# Swaps in a minibinder against a HigB family toxin

The target is a bacterial HigB family toxin of a type II toxin-antitoxin system.

Target sequence: MHVITRRKLNEFAQIHITAKGPLDAWFKIVSRVAFHNLMEIRAIFPATDDVRGLCVFNIGGNKFRLVTKVEYRWQKVFIMAVMTHEEYDRDTWKPKRQKK

Starting binder: SEIAMKQFMVKSLQEDIPENYEDMVDKIKASGGKGKVTRKELTKLAEIKISNIKTIIELLKELKILNQ

A model of the two together, with the target as the first chain:
């Protein structure tokens, strides 16, 4: 799948050096595999969650969270945010529910 | 929201620089501006850009429908 954009991963890795190896490994796999659903993603990344239509990956054991929008129809993965697990647990990153 | 997500995707696609473009730029800089870009590298760059443009067009059509 095509990752949009690797720049966000590289910028995060400049601040959090321990994320570089895991993010590069994630990028290599995702760039070379055509995923068609969450089950196929979980076959390679077992701890991946679906949170309000976003795919959340565990990076570097459990240190980091990679929040993505996966568009299977276009075979594209949009990087929404990369954060520490502490930042993720604060829930400020979640999409707000659309008010009726 | 659905509208906000699609707007984010359009912006992200517009900002996308294909990875092979950066590799080509790095080769040229490392060679002092005398680096060669292969036809295969240019073709891949063009394919990625065309794919992104096609996706943007679809997103803009969907946004037009949602804003009616």
């Amino acid at each position: 799948m095509h990752v949009i954009t690797r720049r966000k991963l590289n910028e995060f890795a400049q601040i959090h050096i321990t994320a570089k190896g895991p993010l590069d490994a994630w990028f290599k796999i995702v760039s070379r595999v055509a995923f068609h659903n969450l089950m196929e993603i979980r076959a390679i990344f077992p701890a991946t969650d679906d949170v309000r239509g976003l795919c959340v990956f565990n990076i570097g054991g459990n240190k980091f969270r990679l929040v993505t929008k996966v568009e299977y129809r276009w075979q594209k993965v949009f990087i929404m945010a990369v954060m520490t697990h502490e930042e993720y647990d604060r829930d400020t990153w979640k999409p707000k529910r659309q008010k009726k | 929201s659905e509208i906000a997500m699609k707007q984010f995707m359009v912006k992200s696609l517009q900002e996308d620089i294909p990875e092979n473009y950066e590799d080509m730029v790095d080769k040229i800089k490392a060679s002092g501006g005398k680096g060669k870009v292969t036809r295969k590298e240019l073709t891949k760059l063009a394919e990625i850009k065309i794919s992104n443009i096609k996706t943007i067009i679809e997103l803009l059509k969907e946004l037009k429908i949602l804003n009616q």

Nothing here is measured in a laboratory: all structures and effects on binding are computed predictions.

Trial 1. Problem: What does p.Ser1Asn/p.Ser12Ala/p.Ser51Asp do to the starting binder? Solution: Predicted affinity decreases, so the start remains the working design. Binder position 1 loses its contact with target Gln98, while Ala12, like serine, rests against target Phe78. Position 51 trades a hydrogen bond to target Lys76 for a salt bridge, which does not rescue the combination.

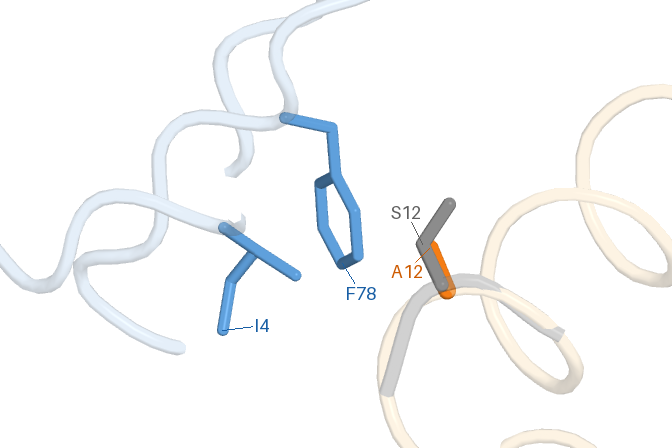
The swap p.Ser12Ala, with the old side chain gray, the new one orange, and target Ile4 and Phe78 blue. Dashes in these pictures mark polar contacts in a single prediction; the text counts only contacts that most of the models share.

Trial 2. Problem: How does p.Met9Leu/p.Ile48Asp fare? Solution: Predicted affinity is far lower, and the binder cannot be placed reliably. Its first-helix Met9 lies against target Glu71 and Phe78, whereas its second-helix Ile48 only grazes target His2. Branched leucine may fit poorly where flexible methionine sits, but neither swap is isolated.

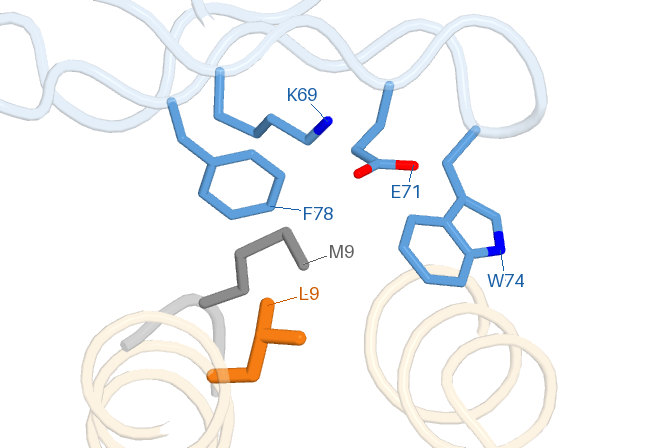
The swap p.Met9Leu, overlaid on the earlier pose, with target Lys69, Glu71, Trp74 and Phe78.

Trial 3. Problem: What follows from p.Met9Leu/p.Glu19Gln? Solution: The pair is predicted to impair binding severely, leaving no dependable complex. Binder Glu19 touches target Phe27 and forms a salt bridge with target Arg6, which neutral glutamine cannot do. Leucine at binder position 9 is again a suspect.

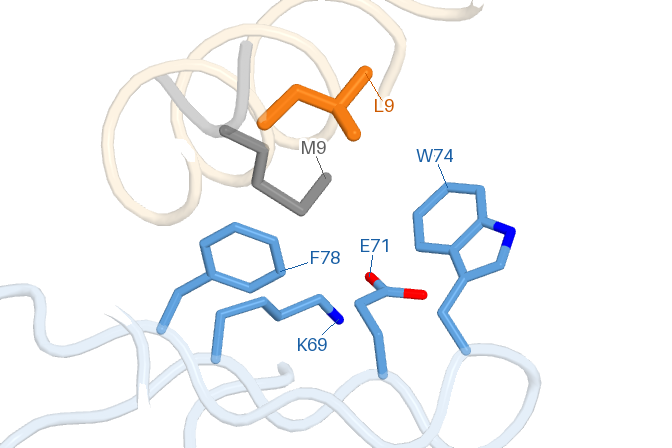
Target Lys69, Glu71, Trp74 and Phe78 around p.Met9Leu, overlaid on the earlier pose.

Trial 4. Problem: What is the effect of p.Glu19Gln/p.Leu45Val/p.Ile48Asp? Solution: Predicted affinity increases, and this becomes the working design. Binder Asp48 settles against target His2, perhaps a better polar match than isoleucine. Position 19 gives up target Arg6 and Phe27, and position 45 has no lasting contact either way. No swap earns sole credit, but tolerance of Gln19 and Asp48 here implicates p.Met9Leu in trials 2 and 3.

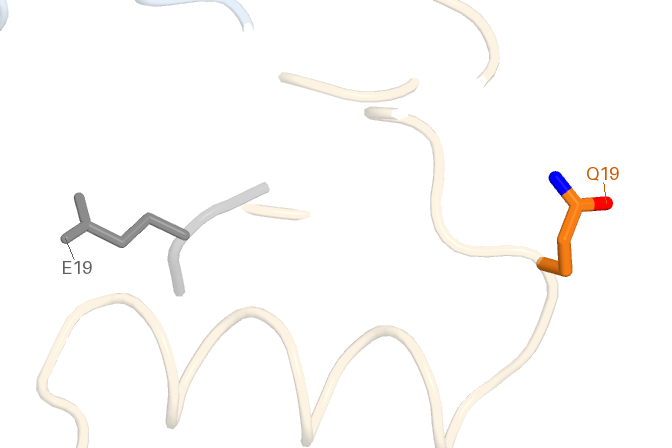
The swap p.Glu19Gln, with the old binder overlaid on the new pose and no target residue close enough to draw.

Trial 5. Problem: How does the working design respond to p.Glu15Ile/p.Thr55Glu? Solution: Predicted affinity decreases sharply, and the new contacts are uncertain. Binder Glu15 has a backbone hydrogen bond with target Arg7, and binder Thr55 nestles against target Trp74 and Lys76. Glutamate may be too long for that spot despite the neighboring positive charge.

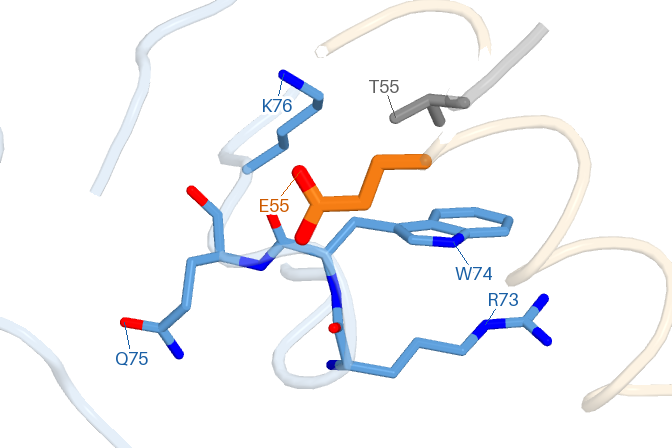
The swap p.Thr55Glu, overlaid on the earlier pose, with target Arg73, Trp74, Gln75 and Lys76.

Trial 6. Problem: What happens with p.Lys6Arg/p.Asp16Leu/p.Ala30Pro? Solution: The set is predicted to be strongly deleterious, with no reliable placement. Binder Arg6 would keep a positive charge near target Arg73. Binder Asp16 touches target Ile4 and hydrogen-bonds to target His2, a bond leucine's side chain cannot make. Proline, though outside the interface, may distort the first helix.

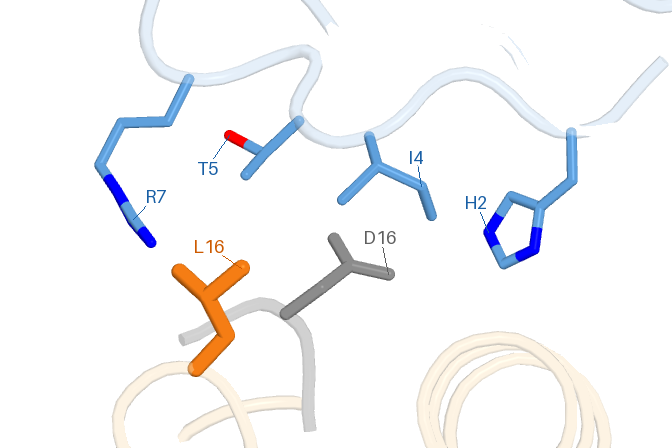
The swap p.Asp16Leu, overlaid on the earlier pose, with target His2, Ile4, Thr5 and Arg7.

Trial 7. Problem: What does p.Glu15Gln/p.Glu62Asn do? Solution: Predicted affinity is lower. Binder position 15 loses its backbone hydrogen bond with target Arg7, and the salt bridge from position 62 to target Arg73 dwindles to a glancing touch. Acids plausibly suit these arginines better than neutral amides.

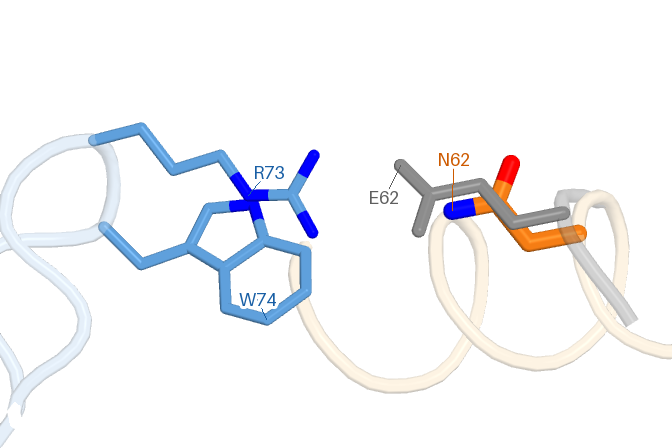
The swap p.Glu62Asn beside target Arg73 and Trp74.

Trial 8. Problem: How does p.Ser12Leu/p.Glu62Asp compare? Solution: Predicted affinity is much lower, and the binding arrangement is unresolved. Leucine may crowd target Phe78 where the binder's small Ser12 fits, and aspartate, though still negative, may fall short of target Arg73.

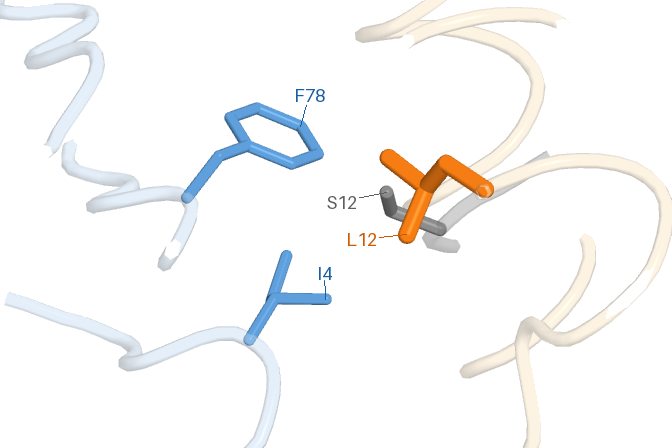
The swap p.Ser12Leu beside target Ile4 and Phe78.

Trial 9. Problem: What comes of p.Met9Leu/p.Asp16Gln? Solution: Predicted affinity decreases steeply. As in the other Leu9 variants, no trustworthy complex emerges, suggesting that methionine's fit against target Glu71 and Phe78 matters. Glutamine at binder position 16 could also disturb the hydrogen bond to target His2.

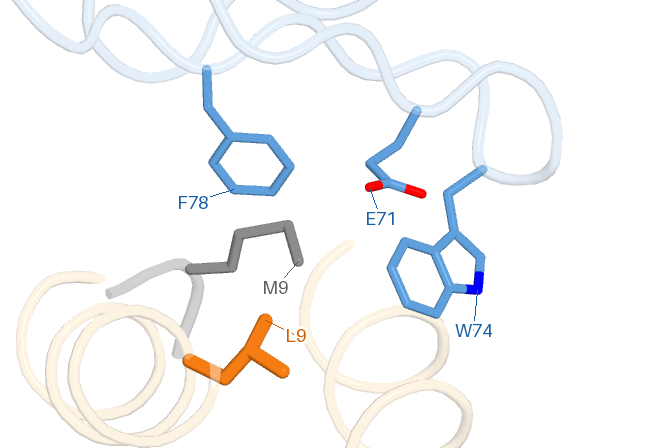
The swap p.Met9Leu, overlaid on the earlier pose, with target Glu71, Trp74 and Phe78.

Trial 10. Problem: What is expected of p.Ser12Ala/p.Leu13Asn/p.Thr38Val? Solution: It is predicted to impair binding greatly, leaving the binder's position uncertain. Binder Leu13 sits among target Ile4, Lys76 and Phe78, where polar asparagine probably sacrifices hydrophobic packing. Binder Ala12 retains its contact in trial 1, and loop residue Thr38 has no stable one to lose.

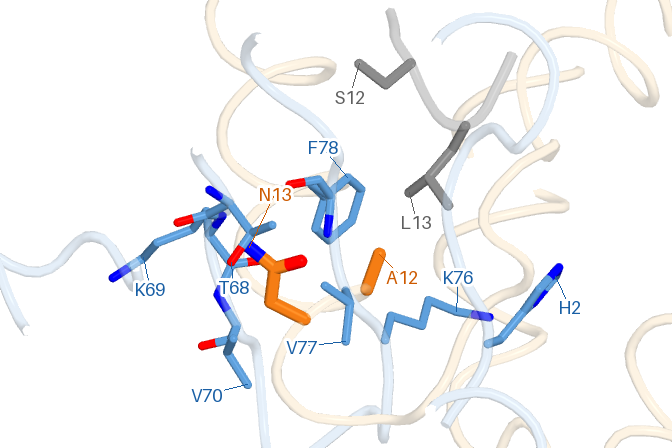
The swaps p.Ser12Ala/p.Leu13Asn, overlaid on the earlier pose, with target residues including His2, Lys76 and Phe78.

Trial 11. Problem: Where does p.Phe8Asn/p.Ala30Asn/p.Leu59Tyr lead? Solution: Predicted affinity is far lower. Binder Tyr59 keeps leucine's contact with target Trp74 and adds target Phe78, but position 8 loses target Met80. Binder Met9 also parts from target Glu71, and binder Ser12 from target Phe78, while position 30 stays uninvolved. Removing one ring may loosen the first helix, or adding the other may displace it.

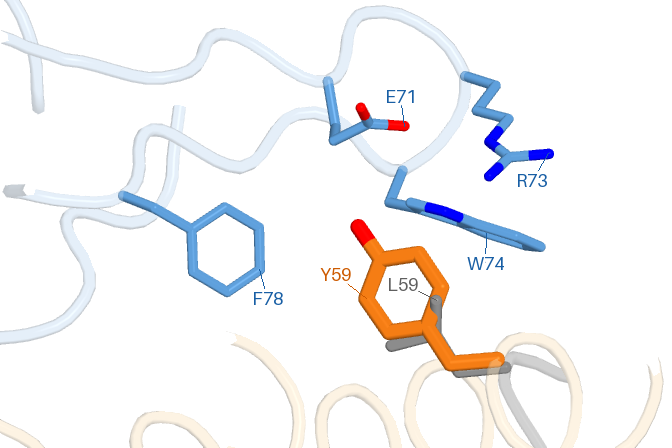
The swap p.Leu59Tyr with target Glu71, Arg73, Trp74 and Phe78.

Trial 12. Problem: What about p.Met5Ile/p.Ser12Ile? Solution: This pair is predicted to be highly deleterious and yields no convincing complex. Binder Met5 lies along target Lys69 and Met80, and binder Ser12 against target Phe78. Stiff, branched isoleucine may lack reach at the first site and be too bulky at the second.

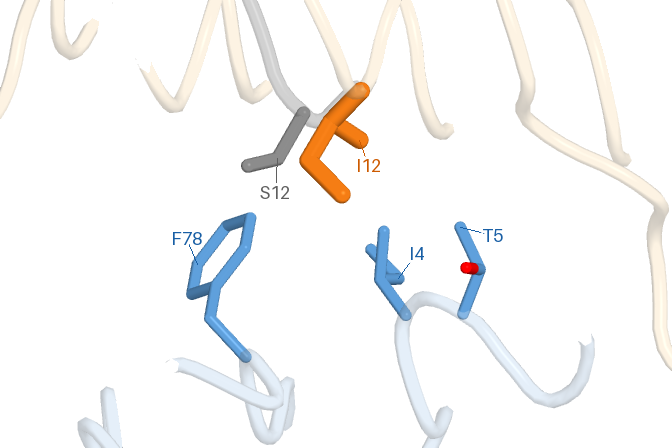
The swap p.Ser12Ile with target Ile4, Thr5 and Phe78.

Trial 13. Problem: How does p.Asp16Gly/p.Ser51Asp turn out? Solution: Predicted affinity decreases greatly, and new contacts cannot be assigned. Glycine removes the side chain facing target His2 and Ile4 and may weaken the helix. Binder Asp51, which replaces serine beside target Lys76 as in trial 1, may share the blame.

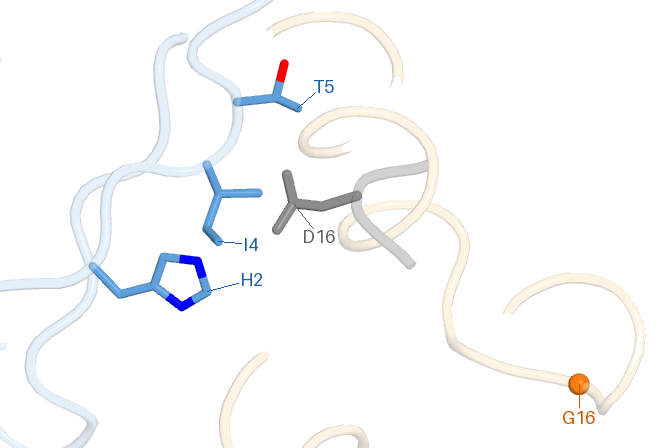
The swap p.Asp16Gly, overlaid on the earlier pose, with target His2, Ile4 and Thr5.

Trial 14. Problem: What results from p.Ser12Ala/p.Leu13Phe/p.Asp48Ser? Solution: Predicted affinity is much lower, with the docking left in doubt. Phenylalanine is hydrophobic but may overfill leucine's space among target Ile4, Lys76 and Phe78. Serine at binder position 48 might also forfeit the contact with target His2.

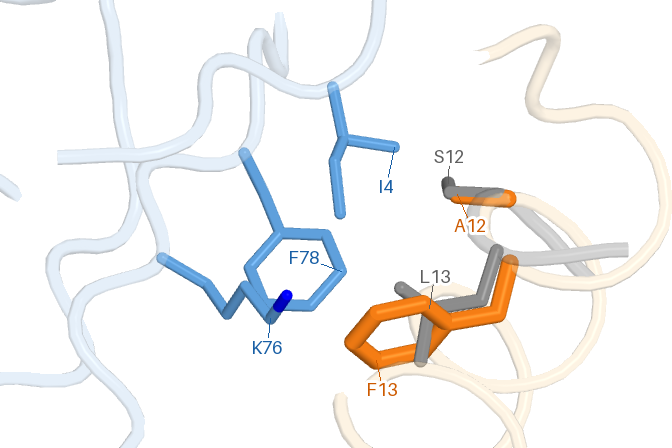
The swaps p.Ser12Ala/p.Leu13Phe with target Ile4, Lys76 and Phe78.

Trial 15. Problem: How does p.Leu13Ile/p.Ser51Thr/p.Leu59Asn perform? Solution: The trio is predicted to impair binding heavily, and no dependable arrangement is found. Branching near the backbone could upset both the fit of binder position 13 and the hydrogen bond from position 51 to target Lys76. Asparagine probably covers target Trp74 less well than leucine.

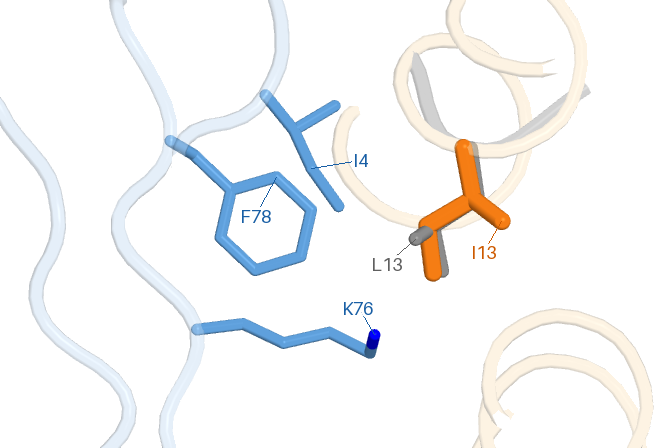
The swap p.Leu13Ile with target Ile4, Lys76 and Phe78.

Trial 16. Problem: What does p.Lys36Gly/p.Lys49Ala bring? Solution: It is predicted to be beneficial, and both swaps are kept. Neither loop position 36 nor second-helix position 49 holds a target contact before or after, yet binder Gln19 now hydrogen-bonds to target Thr5 and rests against it and target Arg7. The effect seems indirect: removing two positive charges may ease approach to this basic surface, or the fold may shift.

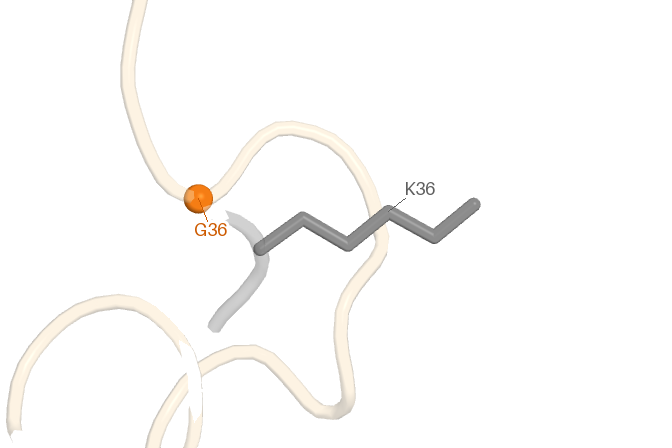
The swap p.Lys36Gly, with no target residue close enough to draw.

The best design carries p.Glu19Gln/p.Lys36Gly/p.Leu45Val/p.Ile48Asp/p.Lys49Ala, from trials 4 and 16, and its predicted affinity is far higher than the starting binder's.

Final binder: SEIAMKQFMVKSLQEDIPQNYEDMVDKIKASGGKGGVTRKELTKVAEDAISNIKTIIELLKELKILNQ

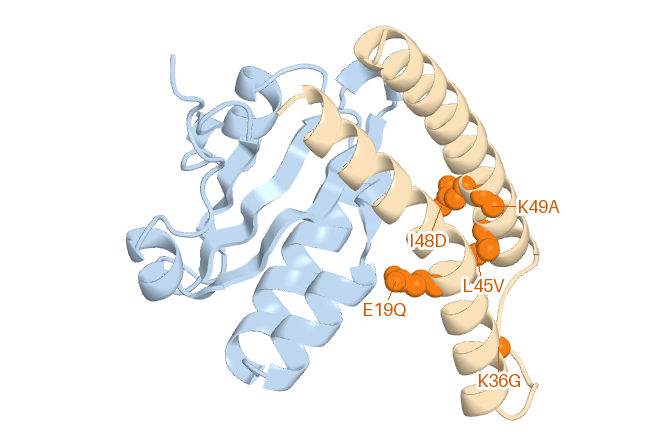
The final complex, with the target pale blue, the binder pale orange and side chains that differ from the start as orange spheres.

The predictions favor a first helix that presents Met5, Phe8, Met9 and Leu13 to the target's strands around Ile4, Phe78 and Met80, with a small serine at binder position 12. On the second helix, they favor Thr55 and hydrophobic Leu59 against target Trp74.

Around this core they favor polar and acidic side chains. In the confidently modelled final complex, binder Asp16, Asp48 and Asn52 meet target His2, binder Ser51 and Asn52 hydrogen-bond to target Lys76, and binder Gln19 and Glu58 do so to target Thr5 and Trp74, respectively. Salt bridges join binder Glu62 to target Arg73, and binder Glu22 and Asp23 to target Arg7.

Because swaps always come in groups here, rules for single positions remain inferences. The predictions argue against leucine at binder position 9, bulk at 12, reshaping Leu13, replacing Asp16, shortening Glu62, and making the hydrophobic contacts polar.